# Side-chain changes in a minibinder against ComEA

The target was competence protein ComEA from Deinococcus.

Target sequence: MKSVPVRLLLAAALFAAPALTPALAQSSPAKPAAMSTMKVKKVNINTATLAQLQTIPGVGPKIAAEIVDYRPYNNLAKFRKEIGKYVKSAQLEKMVPYITLK

Starting binder sequence: SVRAMVRAVDELPDDVSIDELLRMARRVRIMKERAAGDARDVRTLERLRRRLFRRAFRKYAAA

Here is the predicted structure of the unmutated complex.
């Protein structure tokens, strides 16, 4: 039994020590420290380009064009109302964390 | 009229700006909303709107 080697802990790998089956090449925590603090990058739906809009999950060329068509947006309710015509509500709500109006 | 809008879109030059394509697409959407009682016109205008969007995206991706 002798000690399983230490935790080769990568900060993101919080599971590094739950079981005594260590010794795995750490592939899942490939994120540098700077990336571990990444915040969701929000896209301004009033000003973003078509390419920037498509960085939002679930937004392809058609949805990006719809977003531009209904500008301006004074609130998220308009976004939900107008873009919700083209996207299922579960997918629409997944977009919202990536959106800002400012 | 719907035929006139289709013709106007067909006559847009190949170097039309993305902004002009999107302005035309908005005009098509307004016509579609006014035509809501005519399913054939609505389908025609929706296809036209999708064509304008595709052109605009293609021009943007090529830039």
């Amino acid at each position: 039994m002798k000690s399983v080697p230490v935790r080769l802990l990568l900060a993101a790998a919080l599971f590094a020590a739950p079981a005594l089956t260590p010794a795995l090449a750490q592939s899942s925590p490939a994120k540098p420290a700077a990336m571990s603090t990444m915040k969701v990058k929000k896209v301004n739906i009033n000003t973003a380009t078509l390419a920037q809009l498509q960085t939002i999950p679930g937004v392809g060329p058609k949805i990006a064009a719809e977003i531009v068509d209904y500008r301006p947006y004074n609130n998220l309710a308009k976004f939900r109302k107008e873009i919700g015509k083209y996207v299922k509500s579960a997918q629409l709500e997944k977009m919202v964390p990536y959106i800002t109006l400012k | 009229s719907v035929r006139a809008m289709v013709r106007a879109v067909d006559e847009l030059p190949d170097d039309v700006s993305i902004d002009e394509l999107l302005r035309m697409a908005r005009r098509v959407r307004i016509m579609k909303e006014r035509a809501a009682g005519d399913a054939r016109d609505v389908r025609t205008l929706e296809r036209l709107r999708r064509r304008l969007f595709r052109r605009a995206f293609r021009k943007y991706a090529a830039a």

All structures and binding effects described here were computed, and confirming them would take experiments.

## The binder's second and third helices

Trial 1 made the change R49Q in helix 3 of the starting binder, which had no reliable placement on the target and so no assignable contacts. The prediction was a worse binder. The variant also lacked a dependable pose, leaving the decline unexplained, and the starting design remained the current lead.

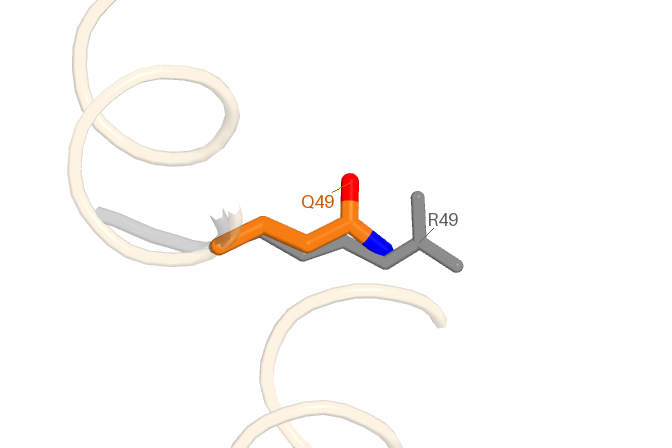
R49Q is shown with the old side chain in gray and the new in orange; target residues, blue in the close-ups, are too distant to be drawn here. Each close-up shows one of several predicted models, with close polar atoms joined by dashes; the text goes by what most predictions agree on, which may be fewer bonds.

Trial 2 combined R26V in helix 2 with F57M in helix 3, neither position having known contacts. With both present, the binder's hold on the target was predicted to loosen. Its placement stayed uncertain, and the two effects could not be separated.

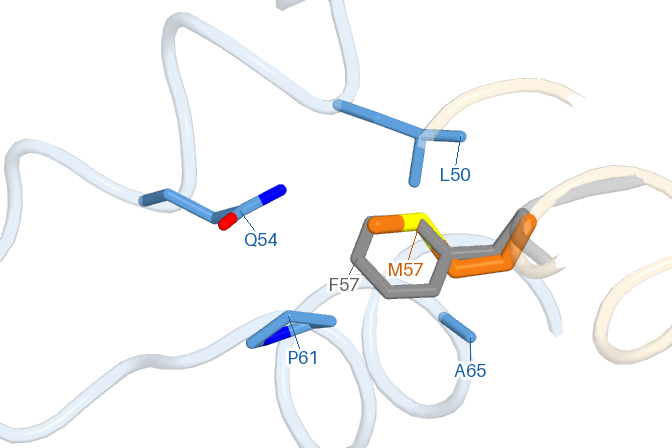
F57M is shown with target residues L50, Q54, P61 and A65.

Trial 3 paired L22Y in helix 2 with R49H, again with no established contacts for the old residues. For this variant, the computed affinity declined. No trustworthy complex emerged to suggest why.

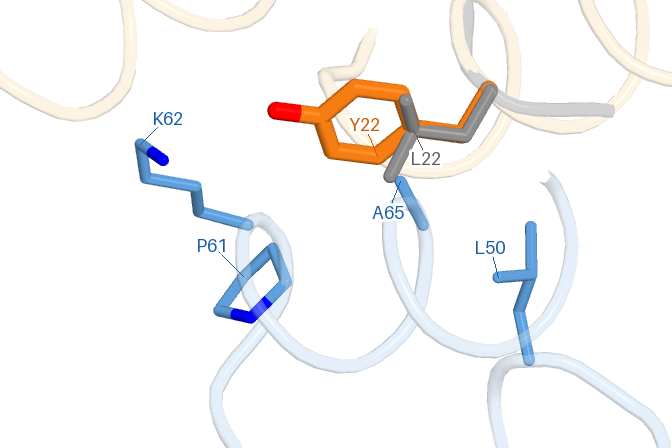
L22Y is shown with target residues L50, P61, K62 and A65.

Trial 4 introduced R29L in helix 2 and E46R in helix 3, replacing charged residues whose partners were likewise undefined. The result was a worse predicted binder. It too had no settled pose to interpret, and both changes were dropped.

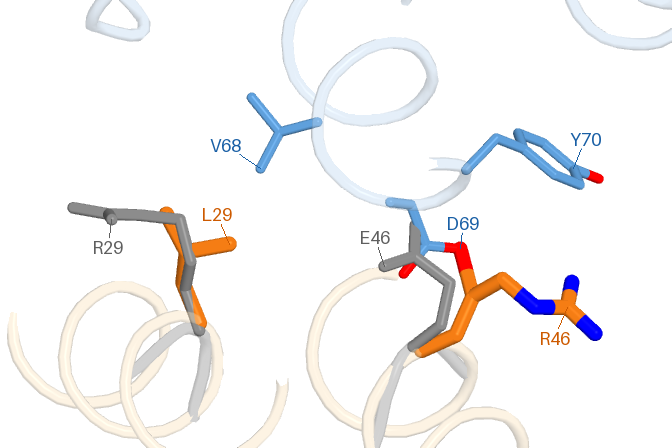
R29L and E46R are shown with target residues V68, D69 and Y70.

Trial 5 made the single change R26K, exchanging an arginine with no assignable contacts for another basic residue. With lysine present, the modelled hold tightened greatly, and this design became the current lead. The binder now took a well-defined position, with K26 resting against target D69 and hydrogen bonding to the backbone of target R71. Since the charge was unchanged, the gain probably came from shape: lysine's compact amino group may fit where arginine's broad guanidinium does not. The valine tried earlier could offer neither the reach nor the hydrogen bond.

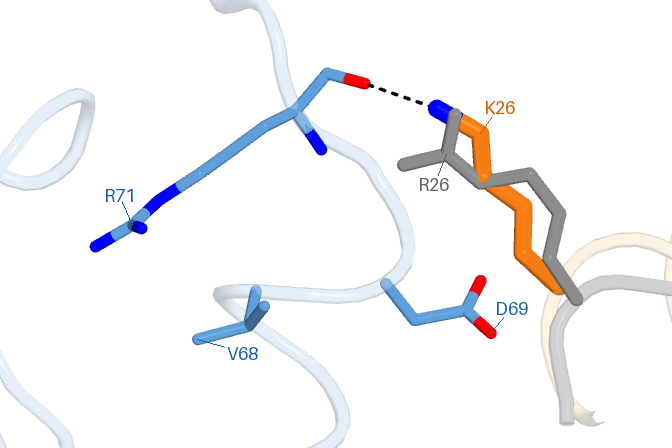
R26K is shown with target residues V68, D69 and R71.

## Helix 2 and the target surface around V68 to Y70

Trial 6 combined L22I and R29M. Binder L22 had grazed target L50, A65 and V68, while R29 had lain against target D69 and Y70, forming both a salt bridge and a backbone hydrogen bond with D69. The predicted affinity of the variant fell sharply, and the defined pose was lost. Methionine cannot reproduce arginine's polar interactions, but this pair of changes could not show how much that mattered.

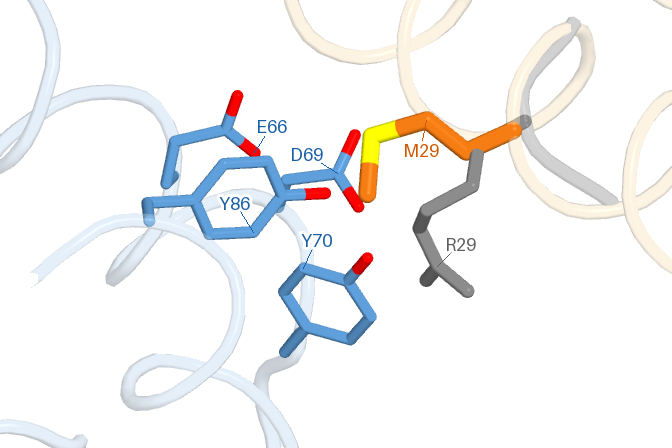
R29M is shown with target residues E66, D69, Y70 and Y86.

Trial 7 made L22I alone, replacing the leucine that lightly touched target L50, A65 and V68. This gave a far worse predicted binder, again without a reliable placement. Isoleucine branches at the beta carbon, which suits a helix less well and may have put bulk in an awkward spot. Because L22I was enough to cause a large loss, the previous result could not be pinned on R29M.

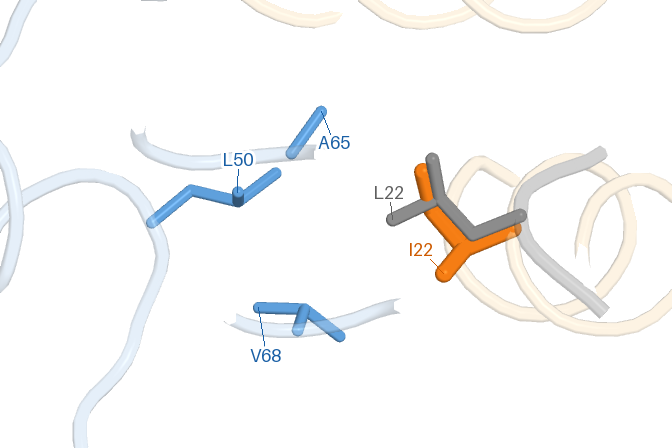
L22I is shown with target residues L50, A65 and V68.

Trial 8 introduced E33Y farther along helix 2, where the glutamate had only brushed target Y70 and K85. With tyrosine there, the computed hold loosened greatly, and the binder could no longer be placed with confidence. The ring may have crowded the edge of the interface, or an attraction to K85 may have been lost, though such faint contacts hardly explained so large an effect.

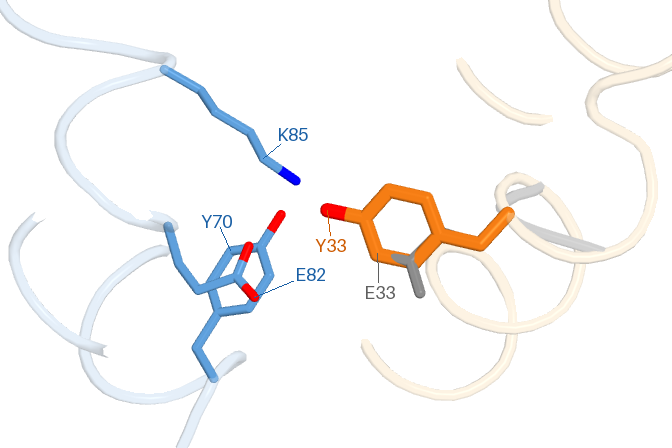
E33Y is shown with target residues Y70, E82 and K85.

## The target surface from L50 to D69

Trial 9 combined L22M with Y60D near the end of helix 3. Binder L22 had made glancing contact with target L50, A65 and V68, and Y60 had rested on target L50 and A51. The predicted affinity improved, and both changes joined R26K in the current lead. M22 settled against target A65, V68 and D69, while D60 kept contact with L50 and hydrogen bonded to the backbone of A51. Flexible, unbranched methionine may follow the target helix more closely, and aspartate is well suited to accept a bond from a backbone amide. Either change, or both, could have supplied the gain.

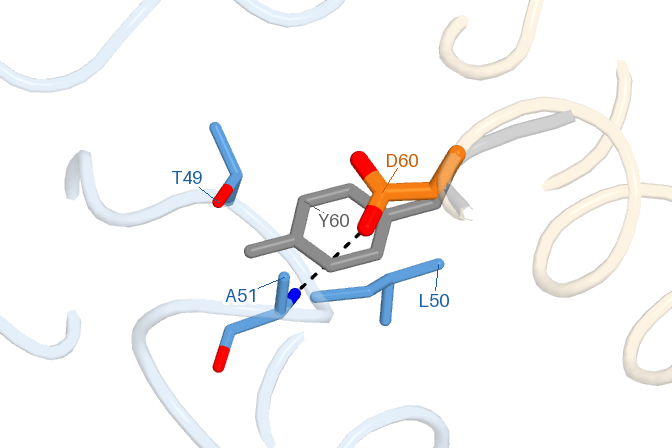
Y60D is shown with target residues T49, L50 and A51.

Trial 10 made A25G in helix 2, removing a methyl group that just reached target D69. The prediction was essentially no change in binding, and the current lead kept alanine. G25 still skimmed D69, while binder F53 traded its contact with target E66 for one with D69. The methyl group apparently contributed little overall.

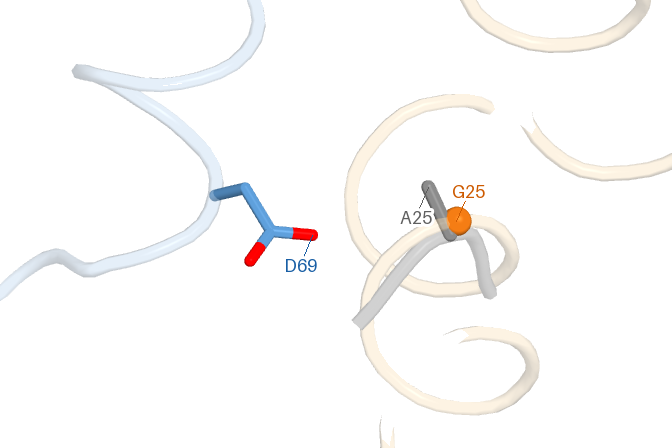
A25G is shown with target residue D69.

Trial 11 introduced F53R in helix 3, where the phenyl ring had lain over target A65 and E66. With arginine present, the binder's hold was predicted to loosen greatly. R53 still contacted A65 and even formed a salt bridge with E66. An exposed ion pair was probably poor compensation for a nonpolar ring covering the small alanine and its surroundings.

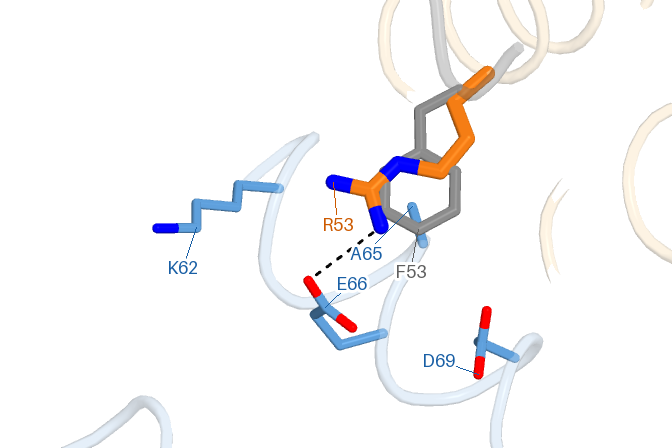
F53R is shown with target residues K62, A65, E66 and D69.

## Helix 2 and the loop before it

Trial 12 paired D19L with E33S. Binder D19 had no persistent target contact, and E33 had lightly touched target Y70. For this variant, the modelled affinity declined. Neither new residue engaged the target steadily, so the contacts offered little explanation. Removing two acidic side chains may have disturbed the charge balance of this arginine-rich binder.

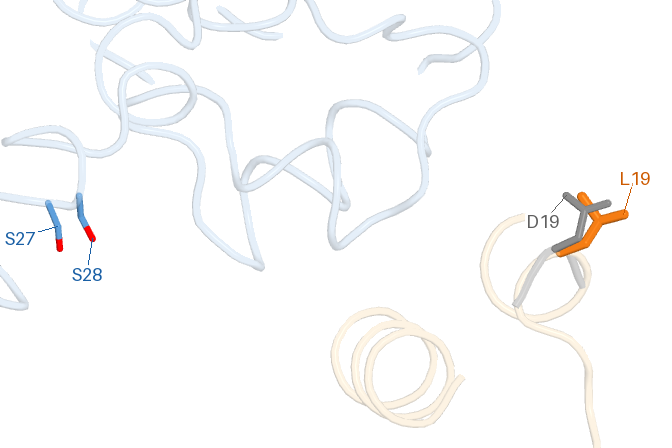
D19L is shown with target residues S27 and S28.

Trial 13 made M22V, shortening the side chain that had spanned target A65, V68 and D69. The outcome was a worse predicted binder. V22 reached only V68, while binder K26 lost its packing against target D69 and F53 lost its contact with target E66. Together with L22I, this suggested that beta-branched residues fit position 22 poorly, and that methionine's reach helped seat the surrounding interface.

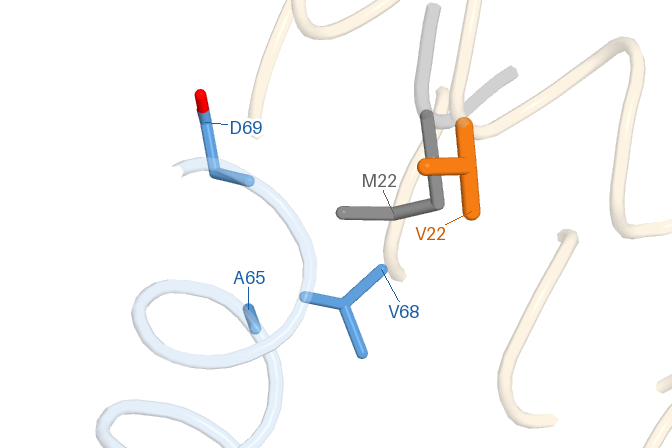
M22V is shown with target residues A65, V68 and D69.

Trial 14 combined D19E, at a position without a steady target partner, with K26N, which replaced the lysine that lay on target D69 and bonded to the R71 backbone. With both present, the computed hold weakened greatly, and no dependable pose remained. Asparagine is neutral and probably too short to do the work of lysine, although a contribution from D19E could not be excluded.

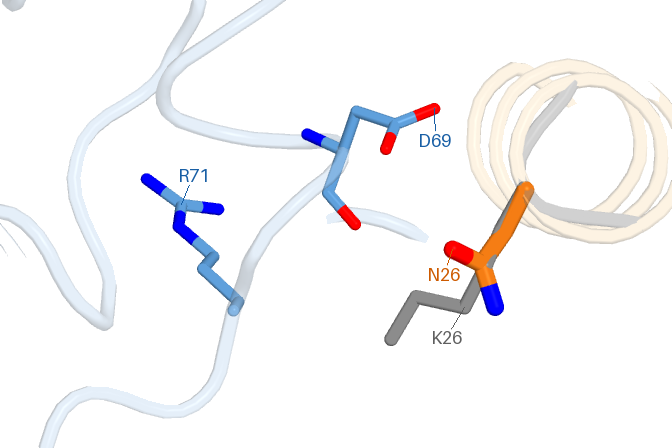
K26N is shown with target residues D69 and R71.

Trial 15 introduced S17Y in the loop before helix 2, where serine had made no lasting contact with the target. The variant's predicted affinity dropped steeply. Y17 found no steady partner either, but target D69 lost its packing with binder K26 and gained contact with binder F53. These shifts did not clearly account for the loss, which may have arisen within the binder.

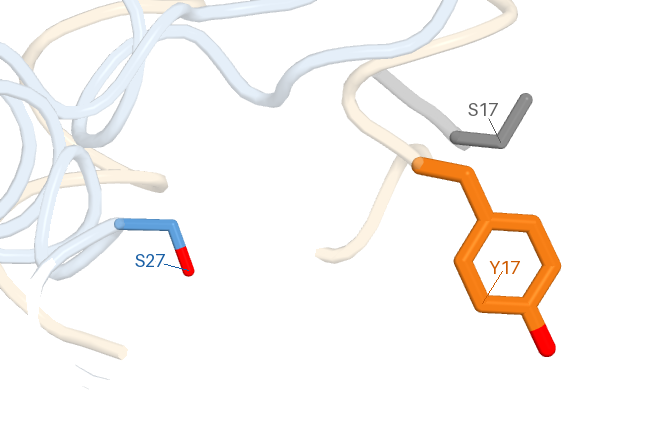
S17Y is shown with target residue S27.

Trial 16 made S17M, replacing the same loop serine with a flexible nonpolar residue. It yielded a far worse binder in the prediction, with no reliable placement. Serine just before a helix often caps it by hydrogen bonding to exposed backbone amides. Loss of such a cap would fit both changes at position 17, though this remained an inference.

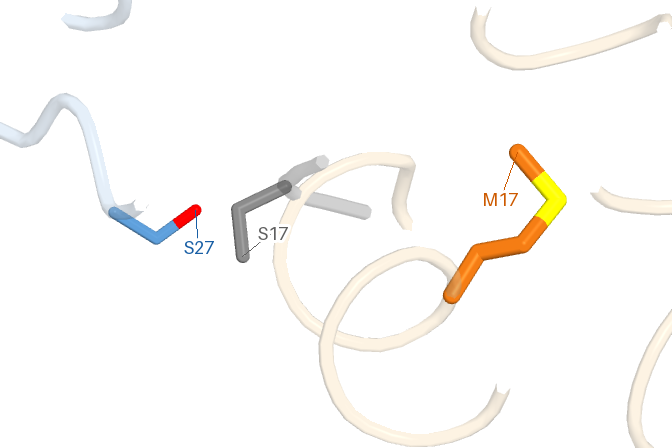
S17M is shown with target residue S27.

## Helix 3 and the target surface from P61 to E66

Trial 17 introduced F53N, putting a small polar side chain in place of the ring that covered target A65 and E66. With asparagine present, the modelled hold loosened greatly, and the pose became uncertain. As with F53R, the likely cause was the loss of a broad nonpolar surface against the target helix.

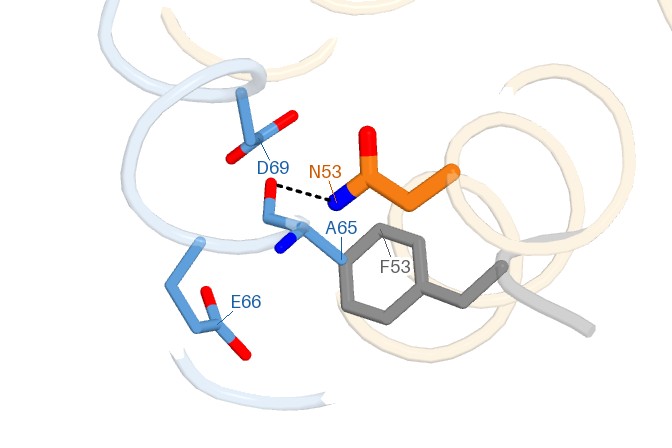
F53N is shown with target residues A65, E66 and D69.

Trial 18 made F57V one helical turn farther on, where phenylalanine had rested against target P61. For this variant, the predicted affinity improved greatly, and it became the current lead. V57 kept the P61 contact, while binder F53 gained packing against target D69 and K26 lost it. The smaller residue may have let helix 3 sit more comfortably beside the rigid proline. The exchange at D69 was unlikely to be the whole reason, since it had also accompanied the unfavorable S17Y. Methionine at position 57 had been tried only alongside R26V, in a binder with no defined pose, and so gave no clean comparison.

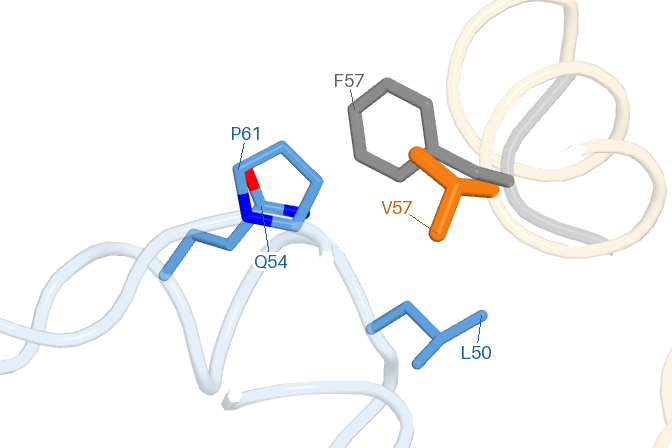
F57V is shown with target residues L50, Q54 and P61.

## The interface as a whole

The best design overall came from trial 18 and carried L22M, R26K, F57V and Y60D. It had a confidently modelled interface and was predicted to bind far better than the starting design.

Final binder sequence: SVRAMVRAVDELPDDVSIDELMRMAKRVRIMKERAAGDARDVRTLERLRRRLFRRAVRKDAAA

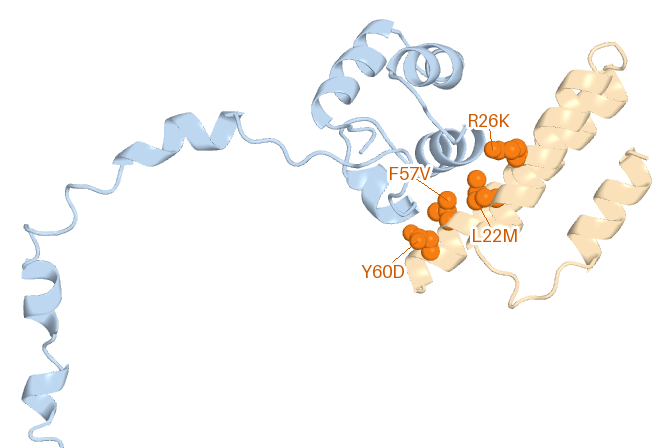
The whole final complex is shown with the target in pale blue, the binder in pale orange and the side chains that differ from the start as orange spheres.

The predictions favored a binder that laid two helices over the target stretch from P61 to R71, covering its nonpolar groups and meeting its acidic residues with positive charge. On binder helix 2, this meant a long, unbranched hydrophobic residue at position 22 against target A65, V68 and D69, and lysine at position 26 to reach the R71 backbone. On helix 3, it meant an aromatic ring at position 53 over target A65, E66 and D69, and a small hydrophobic residue at position 57 against P61. Aspartate at position 60 offered a hydrogen bond to the target's A51 backbone, although its benefit was never isolated.

Binder arginines supplied the salt bridges: R29 to target D69, R49 to E66 and D69, and R50 to E66. None was changed alone in a design with a defined pose, so their individual value remained uncertain. Binder E46 lay near target E66 and binder R50 near target K62, like-charge pairings whose cost was not established.

The predictions disfavored beta-branched residues at position 22, arginine and probably short side chains at position 26, tyrosine at position 33, and polar or charged replacements for F53. They also favored keeping serine over larger residues at binder position 17, even though it made no steady contact with the target.